# Fitting a minibinder to the N-terminal face of YpeA

The surface we'll look at belongs to the acetyltransferase YpeA from Betaproteobacteria. The binder covered the target's N-terminal tail, the short strand after it, a neighboring strand and turn, and one side of a helix bearing positively charged lysines.

Here is the target sequence: MRLPTYLHPIHESDHSKLIKLWAAAGCIEVRQTETPEMLAKFLKRNPGCNYAAYAGTRLIGALLAGHDGWRGYLYHMAIKPDYRGRGLGTQLVNAAVGGIRQDGVAIIHCLVKRDNQIAQQFWDACGFESRNELLDYTLRLRPQKLMVQD

And here is the starting minibinder, 91 residues long: DEEDLEVDEDEDDSEDGLKHGLDVFKHQALEFKKMVDSGSVNVDKVLETLAKMYQAKEKTKPPSFFKGMEEILYSIFPEHRGSLERRMRRR

Folding the sequences together gives this model.
Amino acid sequence: MRLPTYLHPIHESDHSKLIKLWAAAGCIEVRQTETPEMLAKFLKRNPGCNYAAYAGTRLIGALLAGHDGWRGYLYHMAIKPDYRGRGLGTQLVNAAVGGIRQDGVAIIHCLVKRDNQIAQQFWDACGFESRNELLDYTLRLRPQKLMVQD
Amino acid sequence: DEEDLEVDEDEDDSEDGLKHGLDVFKHQALEFKKMVDSGSVNVDKVLETLAKMYQAKEKTKPPSFFKGMEEILYSIFPEHRGSLERRMRRR
């Protein structure tokens, strides 16, 4: 019998599972500053926005989501390869968008690498639009070493 | 004819991690209940699958965790308590 898939809120105890999920995705840059403590703080500030996808009790996908009351942001969308193509990505986005919308935020952003056409097509299908009139300016307040290399 | 059952190797055995693990298990059991109620799956197969998930955790979790699993299953499948008890004790 095939185990059902479903969404469940992320808990701070999921940190190591999330790190492994993201490392295996190969396209997600996880920084060493993304500690269990920072995840817990992020989840506490963003109740109702953060979901993982499960098959049985195994975490097989996730999307981080938050807002500052002004704009929302999505981070680290990942689904294990064997579970792609089942609509789980859309379900994760809908849950995150629903949580951010519930808090009255009207605009949500995500960043997609220029060479990731699959992700670009996914976000287009979810109704996101690319914006070519802006540049992303980034200031690094601390050294940003990746948690996983190679 | 057994389903693919995967043991979650990255378990958190802190009090909060065990509570979260039970919440996830409860969600799983409720999803199975929906499938049984809709006629999508045979109840005996669901009970066997849930019992195997219980047995997989019994070697890696404290007694409070698998007692919590039992309470969840009996709450969701009250008419099948006897069958669940037998299956969970088996091998």
């Amino acid at each position: 019998m095939r185990l059902p898939t479903y969404l469940h809120p992320i808990h701070e105890s999921d940190h190591s599972k999330l790190i492994k999920l993201w490392a295996a995705a190969g396209c997600i840059e996880v920084r060493q500053t993304e500690t269990p403590e920072m995840l817990a703080k992020f989840l506490k500030r963003n109740p109702g926005c953060n979901y993982a996808a499960y098959a049985g009790t195994r975490l097989i996908g996730a999307l981080l989501a938050g807002h500052d009351g002004w704009r929302g942001y999505l981070y680290h969308m990942a689904i294990k390869p064997d579970y792609r193509g089942r609509g789980l990505g859309t379900q994760l986005v809908n849950a995150a968008v629903g949580g951010i919308r519930q808090d009255g935020v009207a605009i949500i952003h995500c960043l997609v690498k220029r060479d990731n056409q699959i992700a670009q097509q996914f976000w287009d299908a979810c109704g996101f639009e690319s914006r070519n009139e802006l540049l992303d300016y980034t200031l690094r307040l601390r050294p940003q070493k990746l948690m996983v290399q190679d | 004819d057994e389903e693919d059952l995967e043991v979650d190797e990255d378990e958190d055995d802190s009090e909060d991690g065990l509570k979260h693990g039970l919440d996830v298990f409860k969600h799983q059991a409720l999803e199975f209940k929906k499938m049984v109620d809709s006629g999508s799956v045979n109840v005996d197969k669901v009970l066997e699958t849930l019992a195997k998930m219980y047995q997989a955790k019994e070697k890696t979790k404290p007694p409070s965790f698998f007692k919590g699993m039992e309470e969840i299953l009996y709450s969701i499948f009250p008419e099948h308590r006897g069958s669940l008890e037998r299956r969970m004790r088996r091998r």

Every structure and binding effect I'll describe was computed, and none was measured.

In the starting model, the binder's first helix lay across the target from Asp14, past His8 and Tyr6, to Pro4. Its second helix touched target Met1, and its acidic N-terminal loop reached target Lys17, Lys20 and Arg58. A script chose the mutations, and each mutant was compared with the best design up to that point, which I'll call the working design.

## 1. V24L

Let's begin in the binder's first helix, where Val24 rested against target His8, Tyr54 and Thr57, its backbone hydrogen-bonded to Tyr6. With V24L applied, predicted binding was about maintained, so valine stayed.

Leucine kept the same partners, suggesting room for a slightly larger hydrophobic side chain. Nearby, binder His27 lost its hydrogen bond to target His8, while the backbone of binder Glu3 gained one to target Arg58.

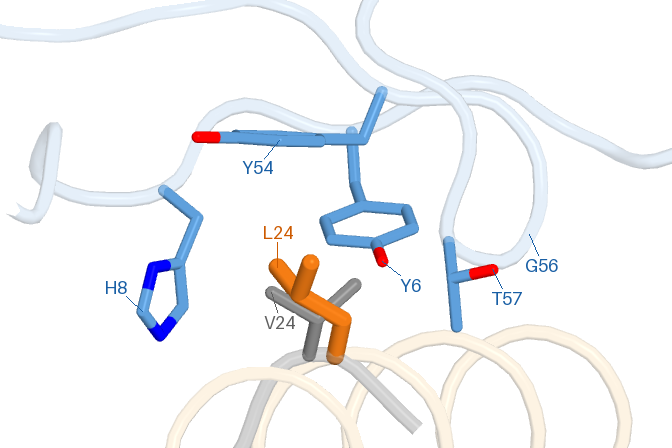
V24L beside target Tyr6, His8, Tyr54 and Thr57, with the old side chain gray, the new one orange and target residues blue. Dashes in these pictures mark polar contacts in a single prediction; the description keeps to bonds found in a majority of the models.

## 2. Q28D and K45H

Binder Gln28 lay against target Tyr6 and Gly56, while Lys45, in the binder's second helix, only grazed target Met1. This mutant was predicted to be strongly affinity-lowering and was dropped.

It had no reliable pose from which to read contacts. A short, charged aspartate may sit poorly against an aromatic ring, but either mutation could have been responsible.

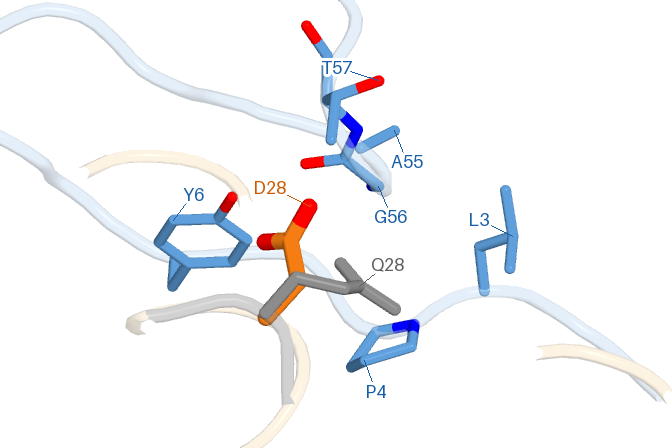
Q28D laid onto the earlier design's pose, near target Pro4, Tyr6 and Gly56.

## 3. H27M

Binder His27 leaned on target Tyr6 and His8 and hydrogen-bonded to the latter. Think of H27M as a downgrade to predicted binding; histidine stayed.

The mutant could not be placed on the target with confidence. Plausibly, a flexible, nonpolar methionine was a poor substitute for a flat, polar ring.

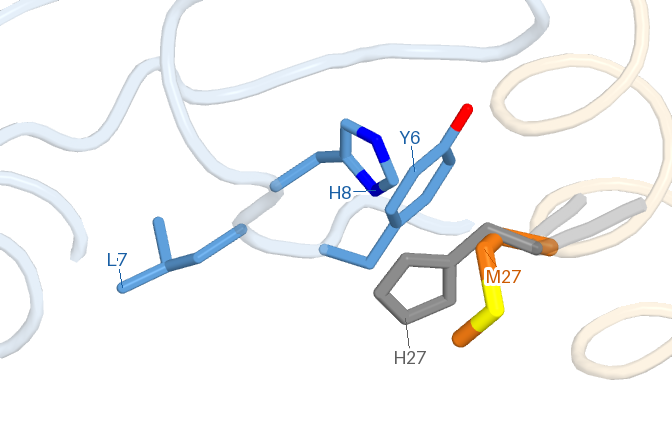
H27M beside target Tyr6, Leu7 and His8.

## 4. K57H

Lys57, in the binder's second helix, just brushed the target's Thr57. K57H was expected to improve binding greatly, and this mutant became the working design.

Yet the histidine made no steady contact with the target, and binder Glu6 lost its salt bridge to target Arg58. The contacts don't explain this gain.

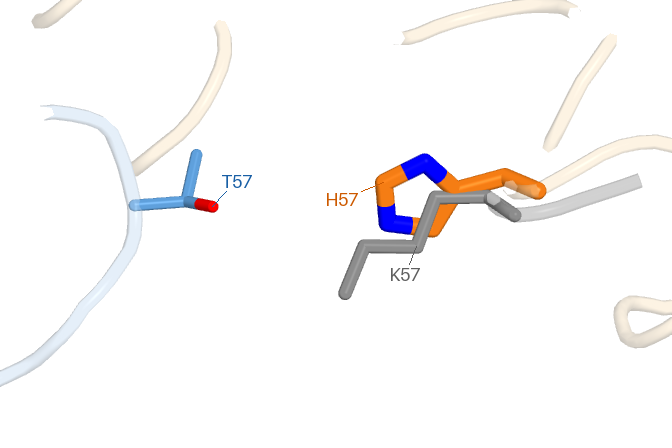
The binder's K57H mutation near target Thr57.

## 5. H20M and V24T

Back in the first helix, binder His20 touched target His11 and Asp14, hydrogen-bonding to the aspartate, and binder Val24 sat against target His8, Tyr54 and Thr57. The computed effect of the pair on binding was severely detrimental, and neither was kept.

No trustworthy pose emerged. Methionine cannot donate histidine's hydrogen bond, and threonine puts a hydroxyl where a methyl group was. Either could have been costly.

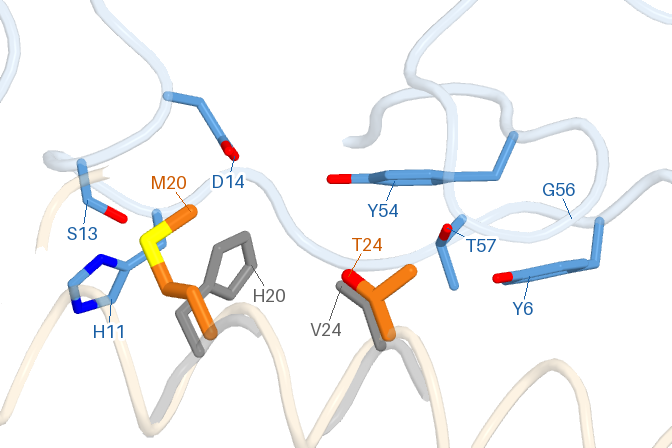
H20M and V24T laid onto the earlier design's pose, near target His11, Asp14, Tyr54 and Thr57.

## 6. V24L alongside His57

V24L came up again, now in a binder carrying His57. Valine still faced target His8, Tyr54 and Thr57. For this mutant, the modelled interface bound about as before, and the working design stood.

Leucine kept valine's contacts and added packing against target Tyr6. Once more, binder His27 lost its hydrogen bond to target His8 while new bonds appeared elsewhere. The extra bulk seemed tolerable without bringing a net benefit.

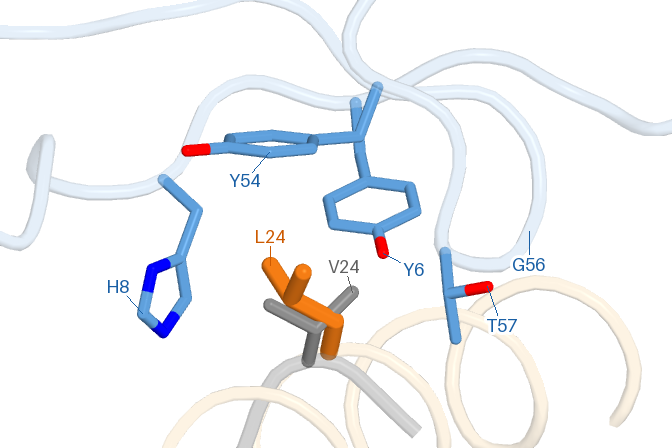
V24L among target Tyr6, His8, Tyr54, Gly56 and Thr57.

## 7. H27Q

Next, glutamine replaced binder His27, the ring that touched target Tyr6 and hydrogen-bonded to His8. With H27Q applied, predicted binding was reduced, so histidine remained.

Glutamine still touched Tyr6, still bonded to His8, and added a hydrogen bond to the backbone of target Leu7. What it lost was the packing against His8. Taken with the methionine result, that suggests the ring's shape mattered beyond its hydrogen bond.

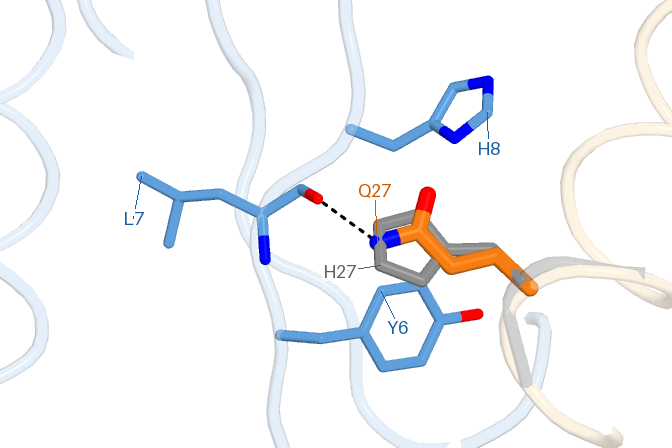
H27Q next to target Tyr6, Leu7 and His8.

## 8. H27Y and T49V

This mutant changed the same histidine, beside target Tyr6 and His8, along with binder Thr49, which touched target Met1. It was predicted to be sharply affinity-lowering and was set aside.

Tyrosine packed against both target rings but lacked the hydrogen bond to His8, which bonded to binder Asp23 instead. Valine still touched Met1. Perhaps position 27 suited histidine's particular mix of size and polarity, though I can't separate that from T49V.

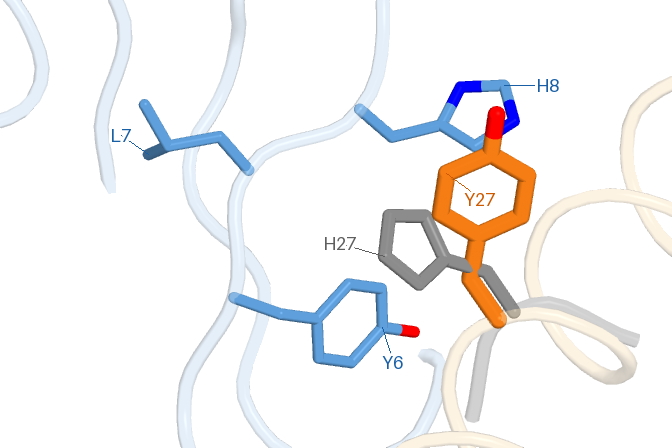
H27Y with target Tyr6, Leu7 and His8.

## 9. G17L

Gly17, in the binder's first helix, made only glancing contact with target Ser13. Think of G17L as a major downgrade to modelled binding; glycine was retained.

The mutant's pose was uncertain. Glycine has only a hydrogen for a side chain, so it may have allowed a close approach that leucine obstructed.

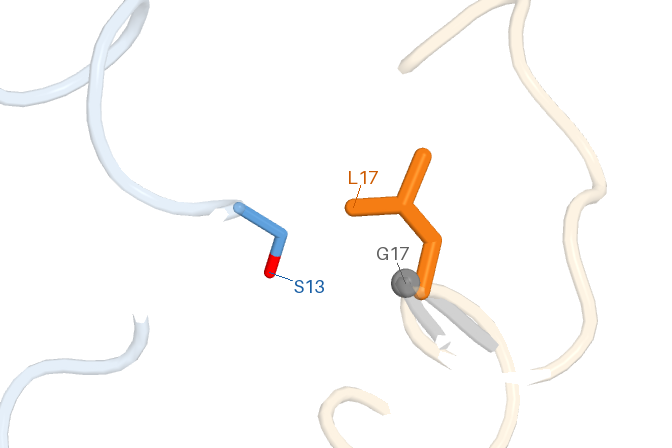
G17L near target Ser13.

## 10. E11D

Now to the acidic loop, where binder Glu11 formed a salt bridge with target Lys17. E11D was expected to improve binding, and it joined K57H in the working design.

Aspartate made the same salt bridge. Being one methylene shorter, it may have held the charge in place with less flexibility to lose, although the contacts alone don't show why it helped.

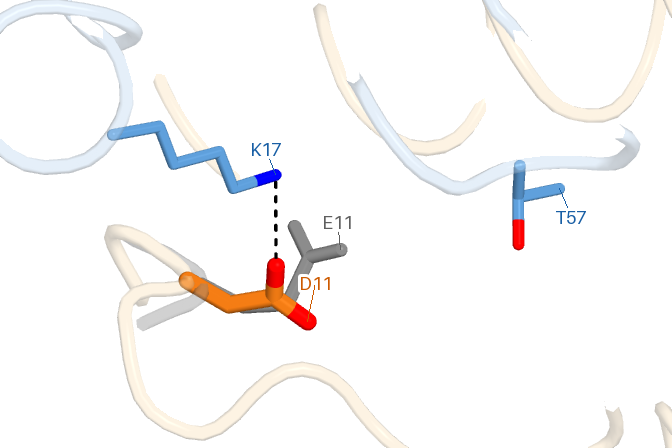
E11D with target Lys17 and Thr57.

## 11. D8Q and D10Y

In the same loop, binder Asp8 touched target Lys17, and binder Asp10 formed a salt bridge with target Lys20. The predicted effect of these mutations on binding was roughly neutral, and they were not carried forward.

Glutamine kept the Lys17 contact, while tyrosine found no steady partner. The bridge to Lys20 therefore looked dispensable, unless one mutation compensated for the other.

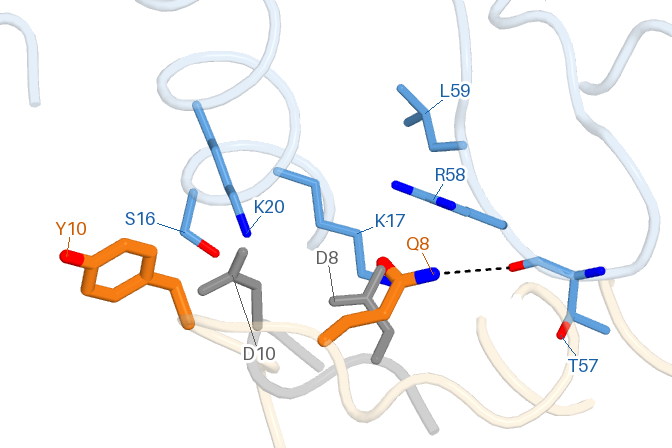
D8Q and D10Y near target Lys17, Lys20 and Arg58.

## 12. E2Y

Glu2, near the binder's tip, had no lasting contact with the target. For the E2Y mutant, the modelled interface bound worse, so glutamate stayed.

Tyrosine settled against target Met1, Arg2 and Leu3, but binder Phe32, Val46 and Thr49 all lost their hold on Met1. It seems the new ring competed with the binder's own helices for the target's tail. A new contact can come at the price of existing ones.

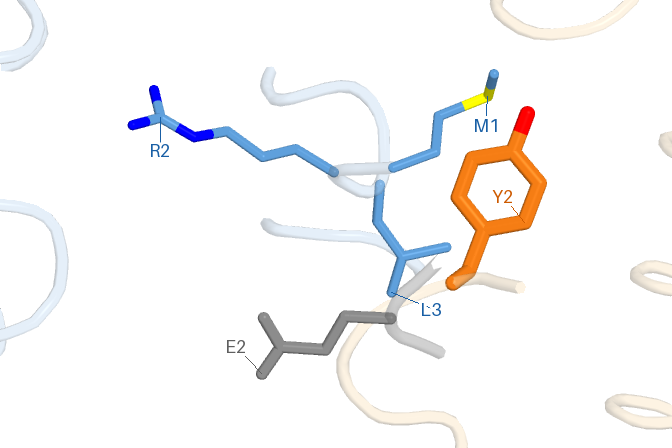
E2Y beside target Met1, Arg2 and Leu3.

## 13. G17N

Here binder Gly17, which scarcely reached target Ser13, received a polar side chain. With G17N applied, predicted binding was greatly reduced, and the mutant was discarded.

Asparagine packed against Ser13 and hydrogen-bonded to it, while binder Asp12 lost its contact with that serine. Since both a greasy and a polar replacement fared badly, lack of space is a likelier explanation than polarity.

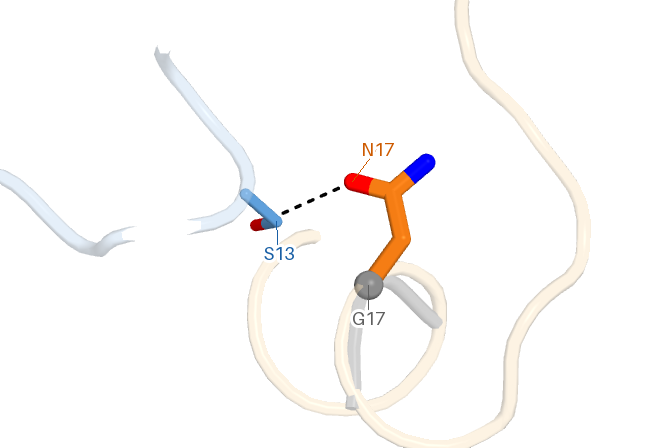
G17N next to target Ser13.

## 14. D12S and F25N

Binder Asp12 rested on target Ser13, and binder Phe25 on target Thr57. This mutant was computed to be strongly affinity-lowering, leaving the working design unchanged.

The binder adopted a different pose. Its Ser12 had no steady partner, and its Asn25 touched target Tyr6 and Leu7, bonding to the Leu7 backbone. Losing a large hydrophobic ring may have unseated the helix, but D12S could also have contributed.

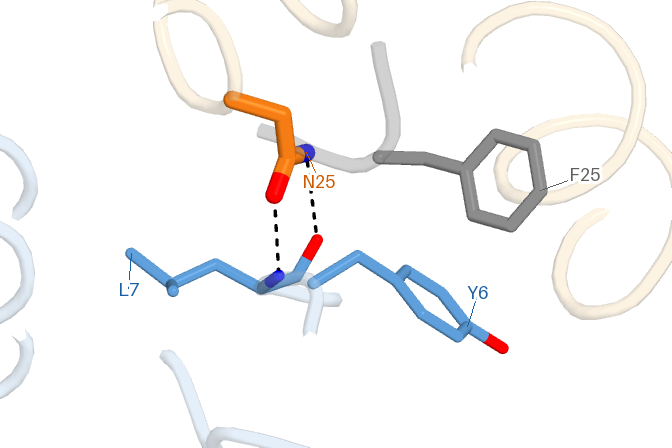
F25N near target Tyr6 and Leu7, with the old binder laid onto the new pose.

## 15. D8E

Binder Asp8, lying against target Lys17, was lengthened to glutamate. Think of D8E as a neutral mutation for predicted binding; aspartate stayed.

Glutamate touched target Arg58 instead. The loop apparently traded one positively charged neighbor for another at little cost.

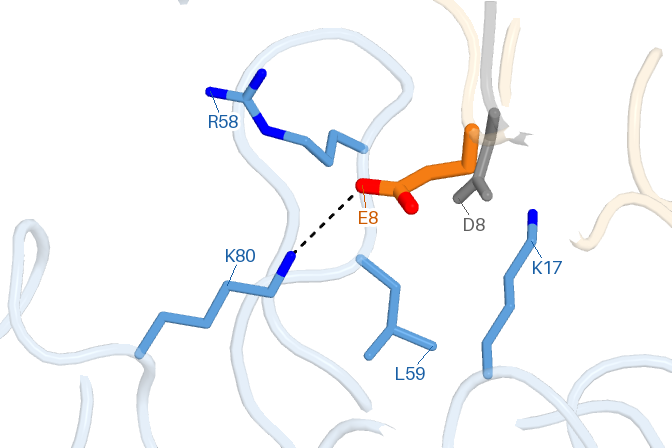
D8E with target Lys17, Arg58, Leu59 and Lys80.

## 16. E6K and E9P

In the working design, neither Glu6 nor Glu9 of the binder's loop held a steady target contact. Together, E6K and E9P were expected to improve binding, and both were carried forward.

The backbones of binder Lys6 and Glu3 now hydrogen-bonded to target Arg58, which binder Pro9 only skimmed. Binder Asp8 gained a salt bridge to that arginine as binder Asp4 lost one. Proline may have stiffened the loop, and lysine may have eased repulsion among its acids, but neither was tested alone.

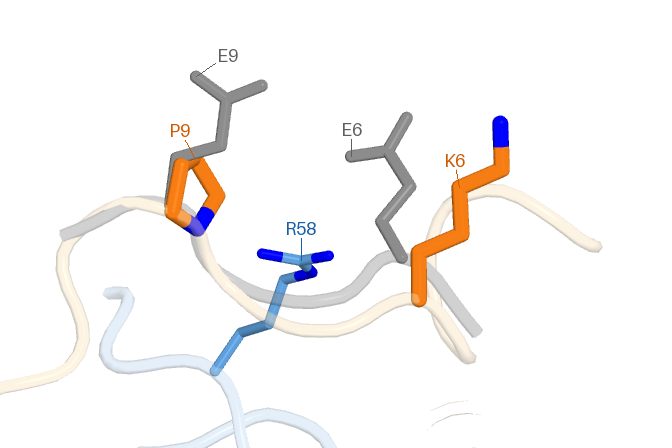
E6K and E9P around target Arg58.

## 17. D10Q and F32W

Binder Asp10 touched target Lys17 and formed a salt bridge with Lys20, while binder Phe32 nestled against target Met1, Leu3 and Pro4. The computed effect of the pair on binding was highly detrimental, and it was rejected.

Glutamine made no steady contact, and the loop lost its backbone bonds to target Arg58 and the bridge from binder Asp8 to target Lys17. Tryptophan kept phenylalanine's partners. Because an earlier mutant tolerated losing Asp10, tryptophan's bulk is a suspect, though the rearranged loop may have depended more on that aspartate.

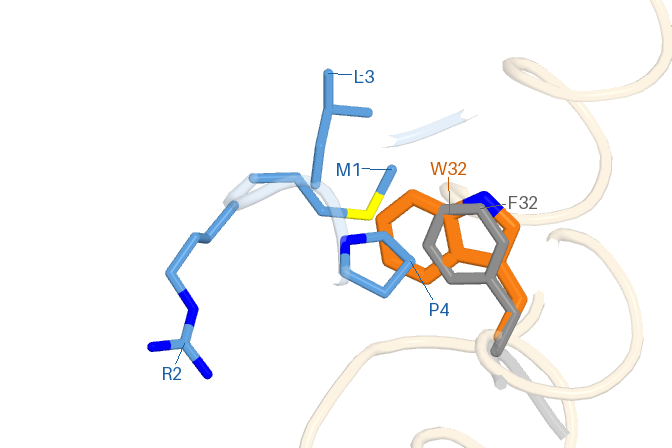
F32W against target Met1, Arg2, Leu3 and Pro4.

## What this target wants from a binder

The best design overall carried E6K, E9P, E11D and K57H. It was predicted to bind far better than the start, with a confidently modelled interface.

Here is its sequence: DEEDLKVDPDDDDSEDGLKHGLDVFKHQALEFKKMVDSGSVNVDKVLETLAKMYQAHEKTKPPSFFKGMEEILYSIFPEHRGSLERRMRRR

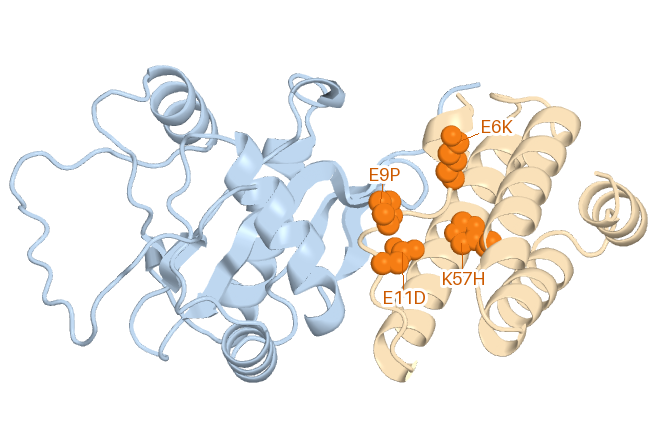
The whole final complex, with the target pale blue, the binder pale orange and side chains that differ from the start as orange spheres.

The predictions favored preserving the face of the binder's first helix. That meant histidine at 20 to bond with target Asp14, valine or leucine at 24 against target His8 and Tyr54, and histidine at 27 against target Tyr6 and His8. They favored glycine at 17, opposite target Ser13. Binder Phe25, Gln28 and Phe32 also looked worth keeping, although they, like His20, were changed only in double mutants.

The predicted gains came from outside that helix. They favored a largely acidic loop facing target Lys17 and Arg58, with aspartate at 11 and the pairing of lysine at 6 with proline at 9. They also favored histidine at binder position 57, for reasons the contacts left open.

What they argued against was adding bulk at binder position 17, replacing the histidine at 27, or placing a ring at position 2 that might compete for target Met1. On this surface, a new hydrogen bond or packing contact was no guarantee of better predicted binding when an existing contact was lost along the way.